# Substitutions in a nanobody against a Weissella phage tail protein

The target is a phage tail protein from Weissella.

Target sequence: MTSPLVELLRSLKKTLESETSIPVFFTWQDEQTFEPFIVLGEGNTDDSLSPKAGKAVTNLALQAHLFYPGESRIKVEDERNRVTGVLYKASNRIVNVASEVMKDDSVGREVYHVVITLSALI

Starting nanobody, numbered sequentially rather than by an antibody scheme: QVQLQESGGGLVQAGGSLRLSCAGSGRTSSILNMAWFRQAPGKEREFVSSIIFIDDVTVYRDSVKGRFTIARDNAANAVYLQMNSLKPEDTAVYYCAARLLGSSEQYWGQGTQVTVSS

Co-folded model of the target and the binder:
Amino acid sequence: MTSPLVELLRSLKKTLESETSIPVFFTWQDEQTFEPFIVLGEGNTDDSLSPKAGKAVTNLALQAHLFYPGESRIKVEDERNRVTGVLYKASNRIVNVASEVMKDDSVGREVYHVVITLSALI
Amino acid sequence: QVQLQESGGGLVQAGGSLRLSCAGSGRTSSILNMAWFRQAPGKEREFVSSIIFIDDVTVYRDSVKGRFTIARDNAANAVYLQMNSLKPEDTAVYYCAARLLGSSEQYWGQGTQVTVSS
Repeated sequence: MTSPLVELLRSLKKTLESETSIPVFFTWQDEQTFEPFIVLGEGNTDDSLSPKAGKAVTNLALQAHLFYPGESRIKVEDERNRVTGVLYKASNRIVNVASEVMKDDSVGREVYHVVITLSALI
Repeated sequence: QVQLQESGGGLVQAGGSLRLSCAGSGRTSSILNMAWFRQAPGKEREFVSSIIFIDDVTVYRDSVKGRFTIARDNAANAVYLQMNSLKPEDTAVYYCAARLLGSSEQYWGQGTQVTVSS
């Protein structure tokens, strides 16, 4: 018996990996994992949109984190567009996808970190 | 499902050069990217350089930029690391790593020793 959140996460991982070929993890990675990769998780659920007399509708806020090599801003923008497009189309339950690109050099190499926030009704 | 074999290590004087090679076998047509890591005695393994096979995007550890160059032989599904202007602090076992398309697993070679004498 699998929760709707877990079903969505597994579907997103499968769709992302098949469409982008980028490895997807459910847990944060250390410096032994080299780019590119995606960390998918950290969701919150919220029933505030549920009709009182109808079926429950849970509003889910979920993050995806794309880590990409820091040598080409053009390449990471292309990958951001591709990854967000895949996420938006992965389920009709996804209602919003937003993203922000940051540069991180805390691990002794330049890494782009794309934080992608998506909302879904499950 | 991918086996990696490093070669080209050895002893060299400071200021010298070495070229490491990493050859893959097995499911090599599925390789997404490859990287070099290194580990000095008593230290954690650290990233050196990587290359994405689709678009040849490379990245280097800050301390090796301008001295090391990663390149691949597309036909052989292999990478090499040209190491110039070597310093004693480059002394380490150098490991090749690979990531396959659509997989969370990283594959590691056995390592090759590089020793830079002063």

All structures and binding outcomes here are predicted by computation, not measured.

## Leu101Lys

Problem: Does Leu101Lys in CDR3 strengthen or weaken the starting complex?

Solution: It strengthens the predicted complex, making this design the current lead. Lysine lies against target Ser21 as leucine did, while binder Val59 loses contact with target Glu71. These contacts do not explain the gain.

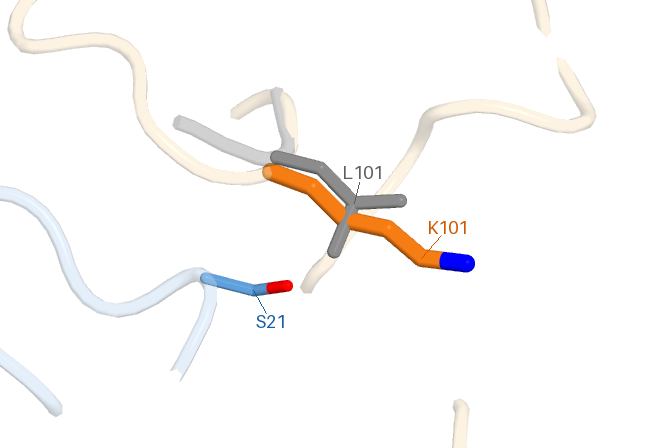
Leu101Lys beside target Ser21, with the old side chain gray, the new one orange and the target blue. Dashes in these pictures mark polar contacts in a single prediction; the text follows the consensus of the predictions, so the two can differ.

## Ala35Trp

Problem: A colleague thinks Ala35Trp in CDR1 binds more poorly than the current lead. Do the predictions agree?

Solution: Yes, by a wide margin. Alanine rests against target Phe34, whereas the tryptophan design has no reliable bound structure. The large ring probably lacks room.

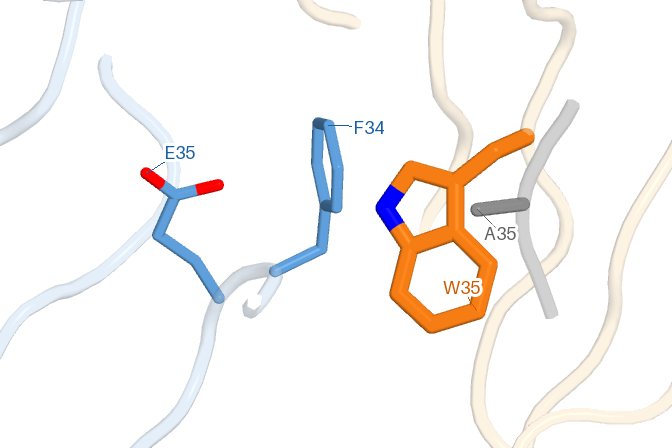
Ala35Trp with target Phe34 and Glu35.

## Ile52Phe

Problem: Would Ile52Phe in CDR2 be expected to raise or lower binding?

Solution: Lower it, most likely. Isoleucine touches target Pro36, Tyr68 and Pro69, but phenylalanine keeps only Pro36, and binder Ala97 loses target Phe34. A branched chain may follow this surface better than a flat ring.

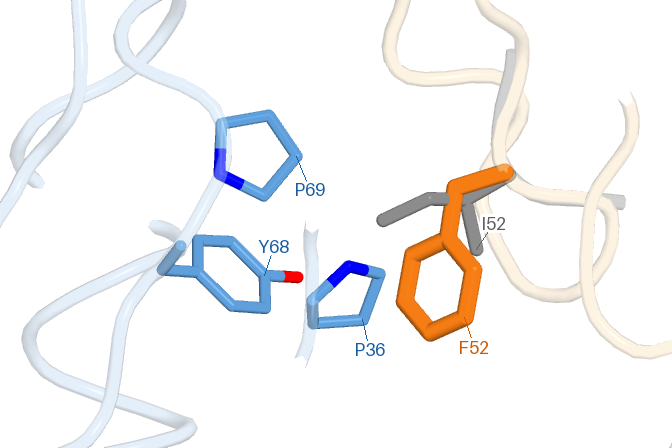
Ile52Phe with target Pro36, Tyr68 and Pro69.

## Ala35Ser

Problem: Does Ala35Ser in CDR1 lose or gain affinity relative to the current lead?

Solution: It loses a great deal of predicted affinity, and no convincing complex emerges. Where alanine meets target Phe34, serine may bury a hydroxyl with neither space nor a hydrogen-bond partner.

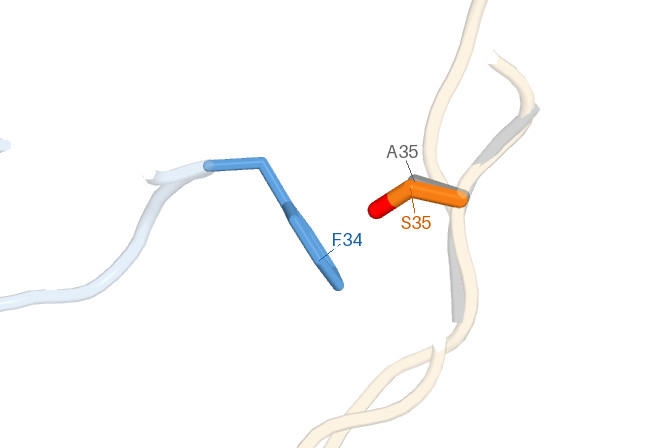
Ala35Ser overlaid on the current lead's pose, with target Phe34.

## Asp55Glu and Gln106Tyr

Problem: Is binding better after Asp55Glu in CDR2 and Gln106Tyr in CDR3?

Solution: No, it is predicted to be far worse. Asp55 only grazes target Tyr68 and Lys75; glutamate hydrogen-bonds to Tyr68 but approaches the like-charged target Glu79. Tyr106 contacts target Thr33 and Phe34, keeping glutamine's hydrogen bond to the Phe34 backbone but dropping the one to target Gln32.

Binder Ser104 and Trp108 gain contacts, but binder Arg45 loses its backbone bond to Gln32, Ile52 its contact with Tyr68, and Lys65 its salt bridge to target Glu110. Repulsion and lost bonds may outweigh the gains, though neither substitution can be singled out.

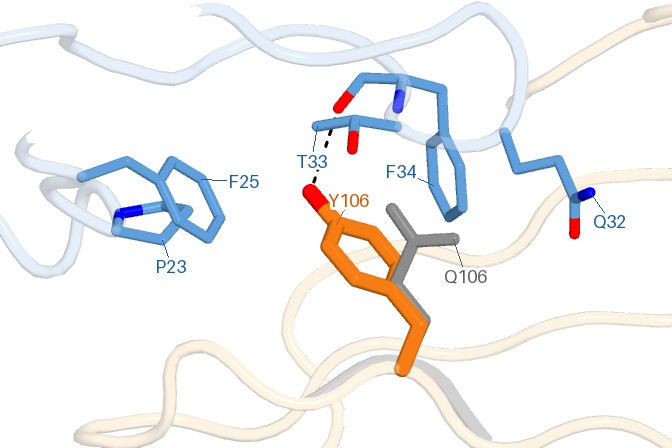
Gln106Tyr with target Gln32, Thr33 and Phe34.

## Leu32Phe and Arg99Thr

Problem: Do Leu32Phe in CDR1 and Arg99Thr in CDR3 make a poorer binder?

Solution: No, a better predicted binder, and both join Lys101 in the current lead. Leucine merely skims the target, while phenylalanine covers its Ser21, Ile22, Pro23 and Pro36. Threonine trades arginine's contact with Pro23 for target Phe34.

Binder Ser50 also reaches Phe34, and Asp55 forms a salt bridge with target Lys75, although binder Lys65, Ala97 and Gln106 each lose an interaction. Closer nonpolar packing may explain the gain, which belongs to the pair.

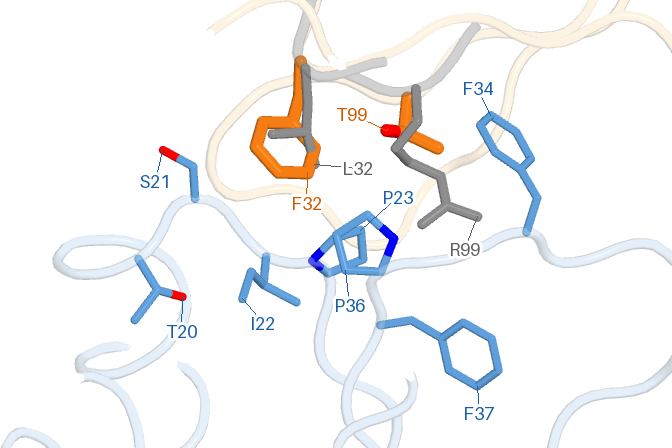
Leu32Phe and Arg99Thr with target Ser21, Ile22, Pro23, Phe34 and Pro36.

## Ser50Thr

Problem: Does Ser50Thr in CDR2 strengthen or weaken the complex?

Solution: It greatly weakens the modelled complex. Serine sits against target Phe34, and with threonine the nanobody cannot be placed reliably. Even one added methyl group may crowd that ring.

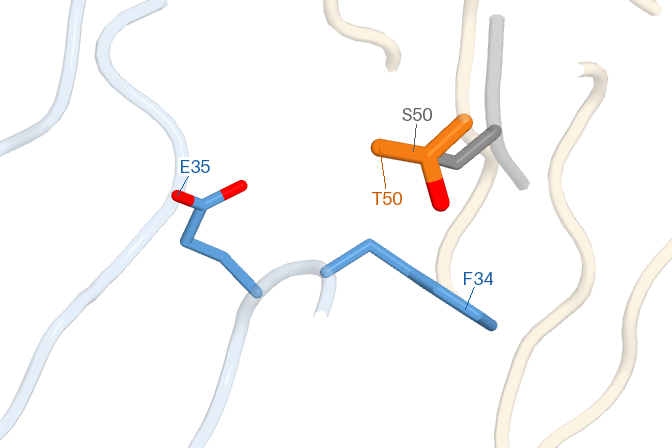
Ser50Thr with target Phe34 and Glu35.

## Ala35Tyr

Problem: Is a colleague justified in expecting Ala35Tyr in CDR1 to bind more poorly than the current lead?

Solution: Yes, computed binding is far poorer, with no dependable binding mode. Like tryptophan, tyrosine probably overfills alanine's place against target Phe34.

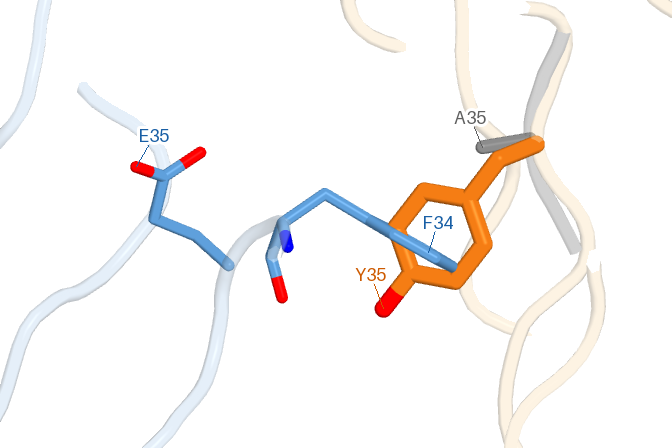
Ala35Tyr overlaid on the current lead's pose, with target Phe34 and Glu35.

## Asn33Asp and Thr58Glu

Problem: Would Asn33Asp in CDR1 with Thr58Glu in CDR2 raise or lower binding?

Solution: The pair is expected to lower it sharply. Asn33 contacts target Phe34 and Thr58 brushes target Glu71, but the new contacts are too uncertain to describe. Added negative charge near target Glu35 and Glu71 may cause repulsion; either substitution could be responsible.

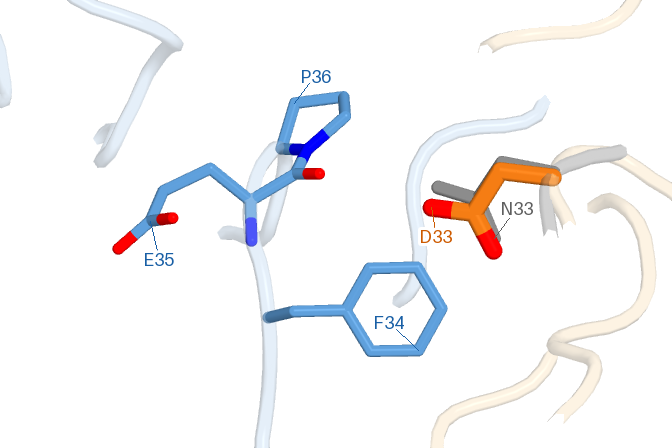
Asn33Asp overlaid on the current lead's pose, with target Phe34, Glu35 and Pro36.

## Asp55Phe and Ser104Leu

Problem: Is affinity lost or gained with Asp55Phe in CDR2 and Ser104Leu in CDR3?

Solution: Much predicted affinity is lost, leaving no trustworthy complex. Asp55 pairs with target Lys75, while Ser104 hydrogen-bonds to target Lys13 and touches target Phe25. Nonpolar replacements cannot make those polar interactions and may be too bulky, but their separate effects are unknown.

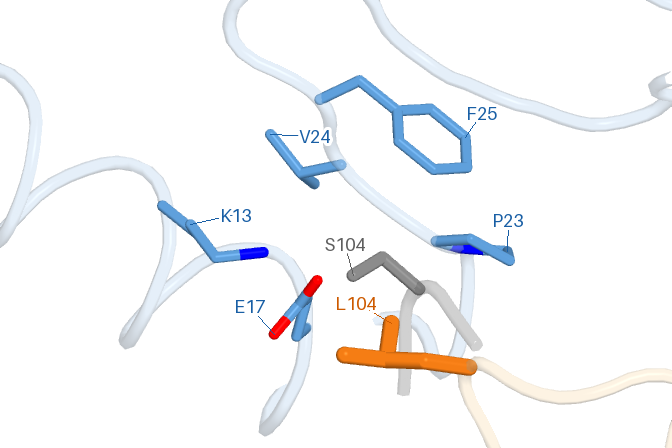
Ser104Leu with target Lys13, Glu17 and Phe25.

## Ala97Phe and Ser104His

Problem: Is binding better after Ala97Phe and Ser104His in CDR3, or not?

Solution: It is much worse in the model, with no clear docking arrangement. Ala97 lies just within reach of target Phe34, and Ser104 meets target Lys13 and Phe25. Either new ring could plausibly crowd the interface.

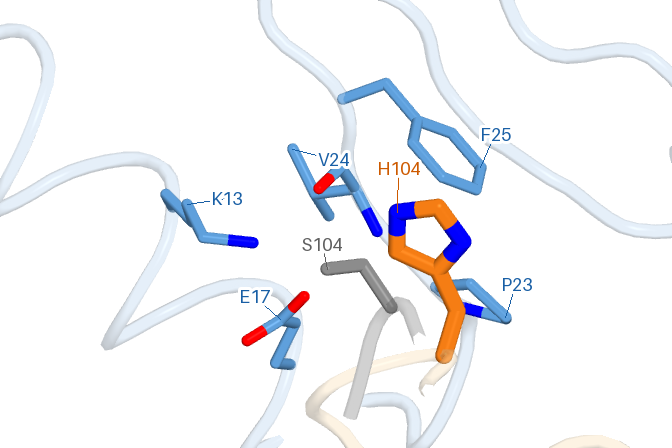
Ser104His overlaid on the current lead's pose, with target Lys13, Glu17 and Phe25.

## Val57Thr

Problem: Does Val57Thr in CDR2 make a poorer binder than the current lead?

Solution: No, it is predicted to bind better and is carried forward. Valine touches target Lys75. Threonine keeps that contact, hydrogen-bonds to the lysine and also meets target Pro69. It probably benefits from adding a hydroxyl while preserving valine's shape.

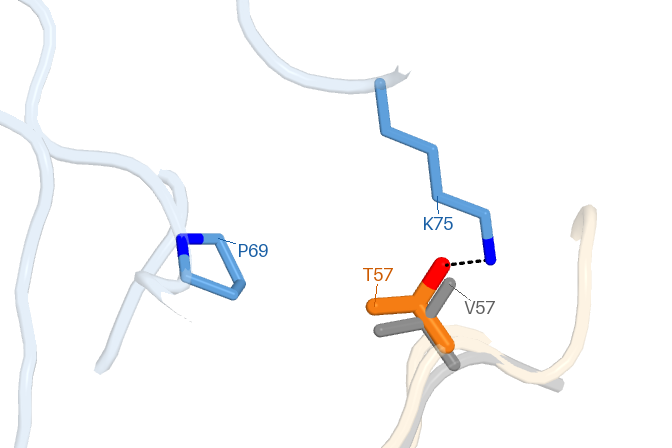
Val57Thr with target Pro69 and Lys75.

## Asn33Arg

Problem: Does Asn33Arg in CDR1 strengthen or weaken the complex?

Solution: Neither, in the prediction, so Asn33 stays. Both side chains contact target Phe34. Arginine reaches target Pro23 and replaces a hydrogen bond to the target backbone at Glu35 with bonds at Phe34 and Pro36. Binder Ser104 gains contacts, but binder Phe32 loses Pro23 and Thr99 loses Phe34, so the changes may cancel.

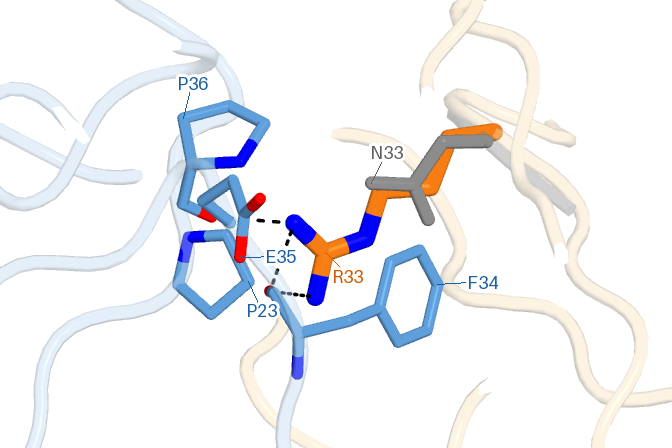
Asn33Arg with target Pro23, Phe34, Glu35 and Pro36.

## Ala35Val

Problem: Is it true, as a colleague suspects, that Ala35Val in CDR1 impairs binding?

Solution: Yes, predicted binding falls steeply, and no credible complex results. Valine is nonpolar like alanine, so limited space beside target Phe34 best explains the losses with tryptophan, serine, tyrosine and valine together.

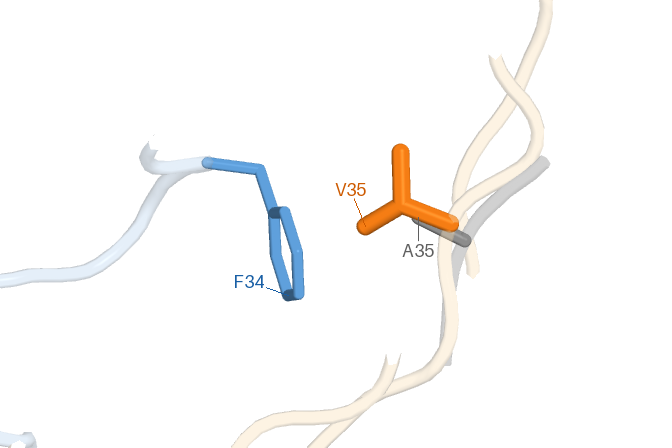
Ala35Val with target Phe34.

## Phe32Ala

Problem: Would Phe32Ala in CDR1 be expected to raise or lower binding?

Solution: Neither; predicted binding is about the same, and the current lead keeps Phe32. Alanine gives up target Ile22, Pro23 and Pro36 and scarcely reaches Ser21, while binder Asn33 loses its hydrogen bond. New contacts from binder Ile52, Asp55 and Thr99 may compensate. The ring thus seems dispensable when Thr99 is present.

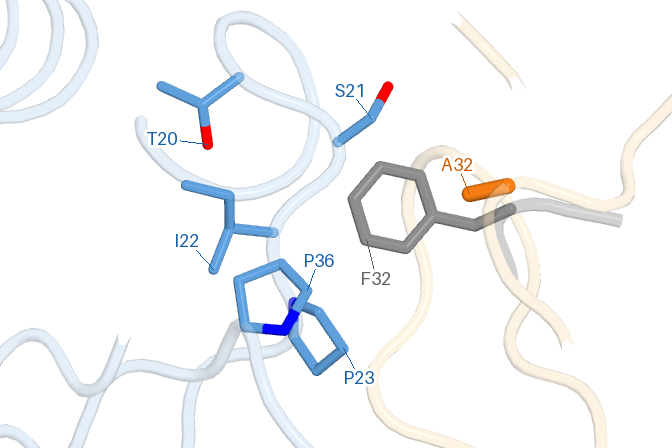
Phe32Ala with target Ser21, Ile22, Pro23 and Pro36.

## Ser104Tyr

Problem: Does Ser104Tyr in CDR3 lose or gain affinity relative to the current lead?

Solution: It suffers a large predicted loss. Serine fits against target Phe25, while the tyrosine design has no well-defined placement. Crowding is a likely cause, consistent with the paired designs containing leucine or histidine here.

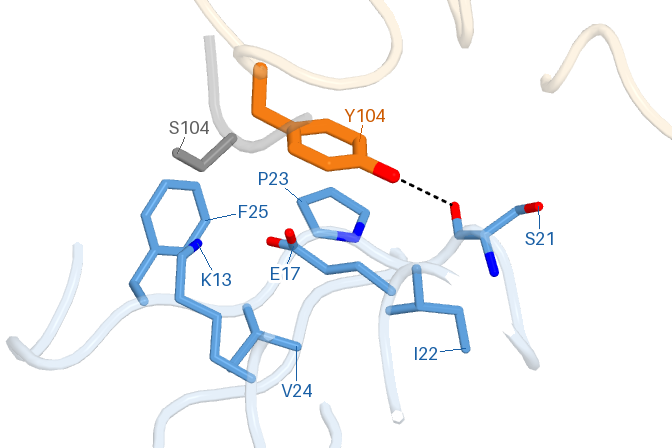
Ser104Tyr with target Lys13, Glu17, Pro23 and Phe25.

## What this target wants from a binder

The best design carries Leu32Phe, Val57Thr, Arg99Thr and Leu101Lys. It has a confidently modelled interface and is predicted to bind far better than the starting nanobody.

Final sequence: QVQLQESGGGLVQAGGSLRLSCAGSGRTSSIFNMAWFRQAPGKEREFVSSIIFIDDTTVYRDSVKGRFTIARDNAANAVYLQMNSLKPEDTAVYYCAATLKGSSEQYWGQGTQVTVSS

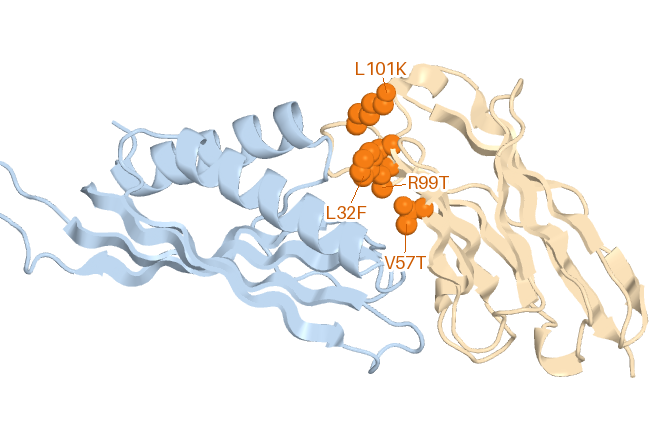
The final complex, with the target pale blue, the binder pale orange and the substituted side chains as orange spheres.

The predictions favor a snug pocket around target Phe34, lined by binder Asn33, Ala35, Phe37, Phe47, Ser50, Thr99 and Gln106. Alanine at 35 and serine at 50 appear to leave no room for growth. Nearby, binder Arg45 and Gln106 hydrogen-bond to target Gln32.

Around that pocket, they favor branched isoleucine at binder position 52 against the target's prolines, threonine at 57 bonding to target Lys75, lysine over leucine at 101, and a small serine at 104. Position 32 accepts phenylalanine or alanine, and 33 accepts asparagine or arginine.

The predictions argue against enlarging positions 35, 50 or 104, or placing phenylalanine at 52. Less certainly, since these were changed only in pairs, they discourage acidic residues at 33 and 58 and bulkier ones at 55, 97 and 106.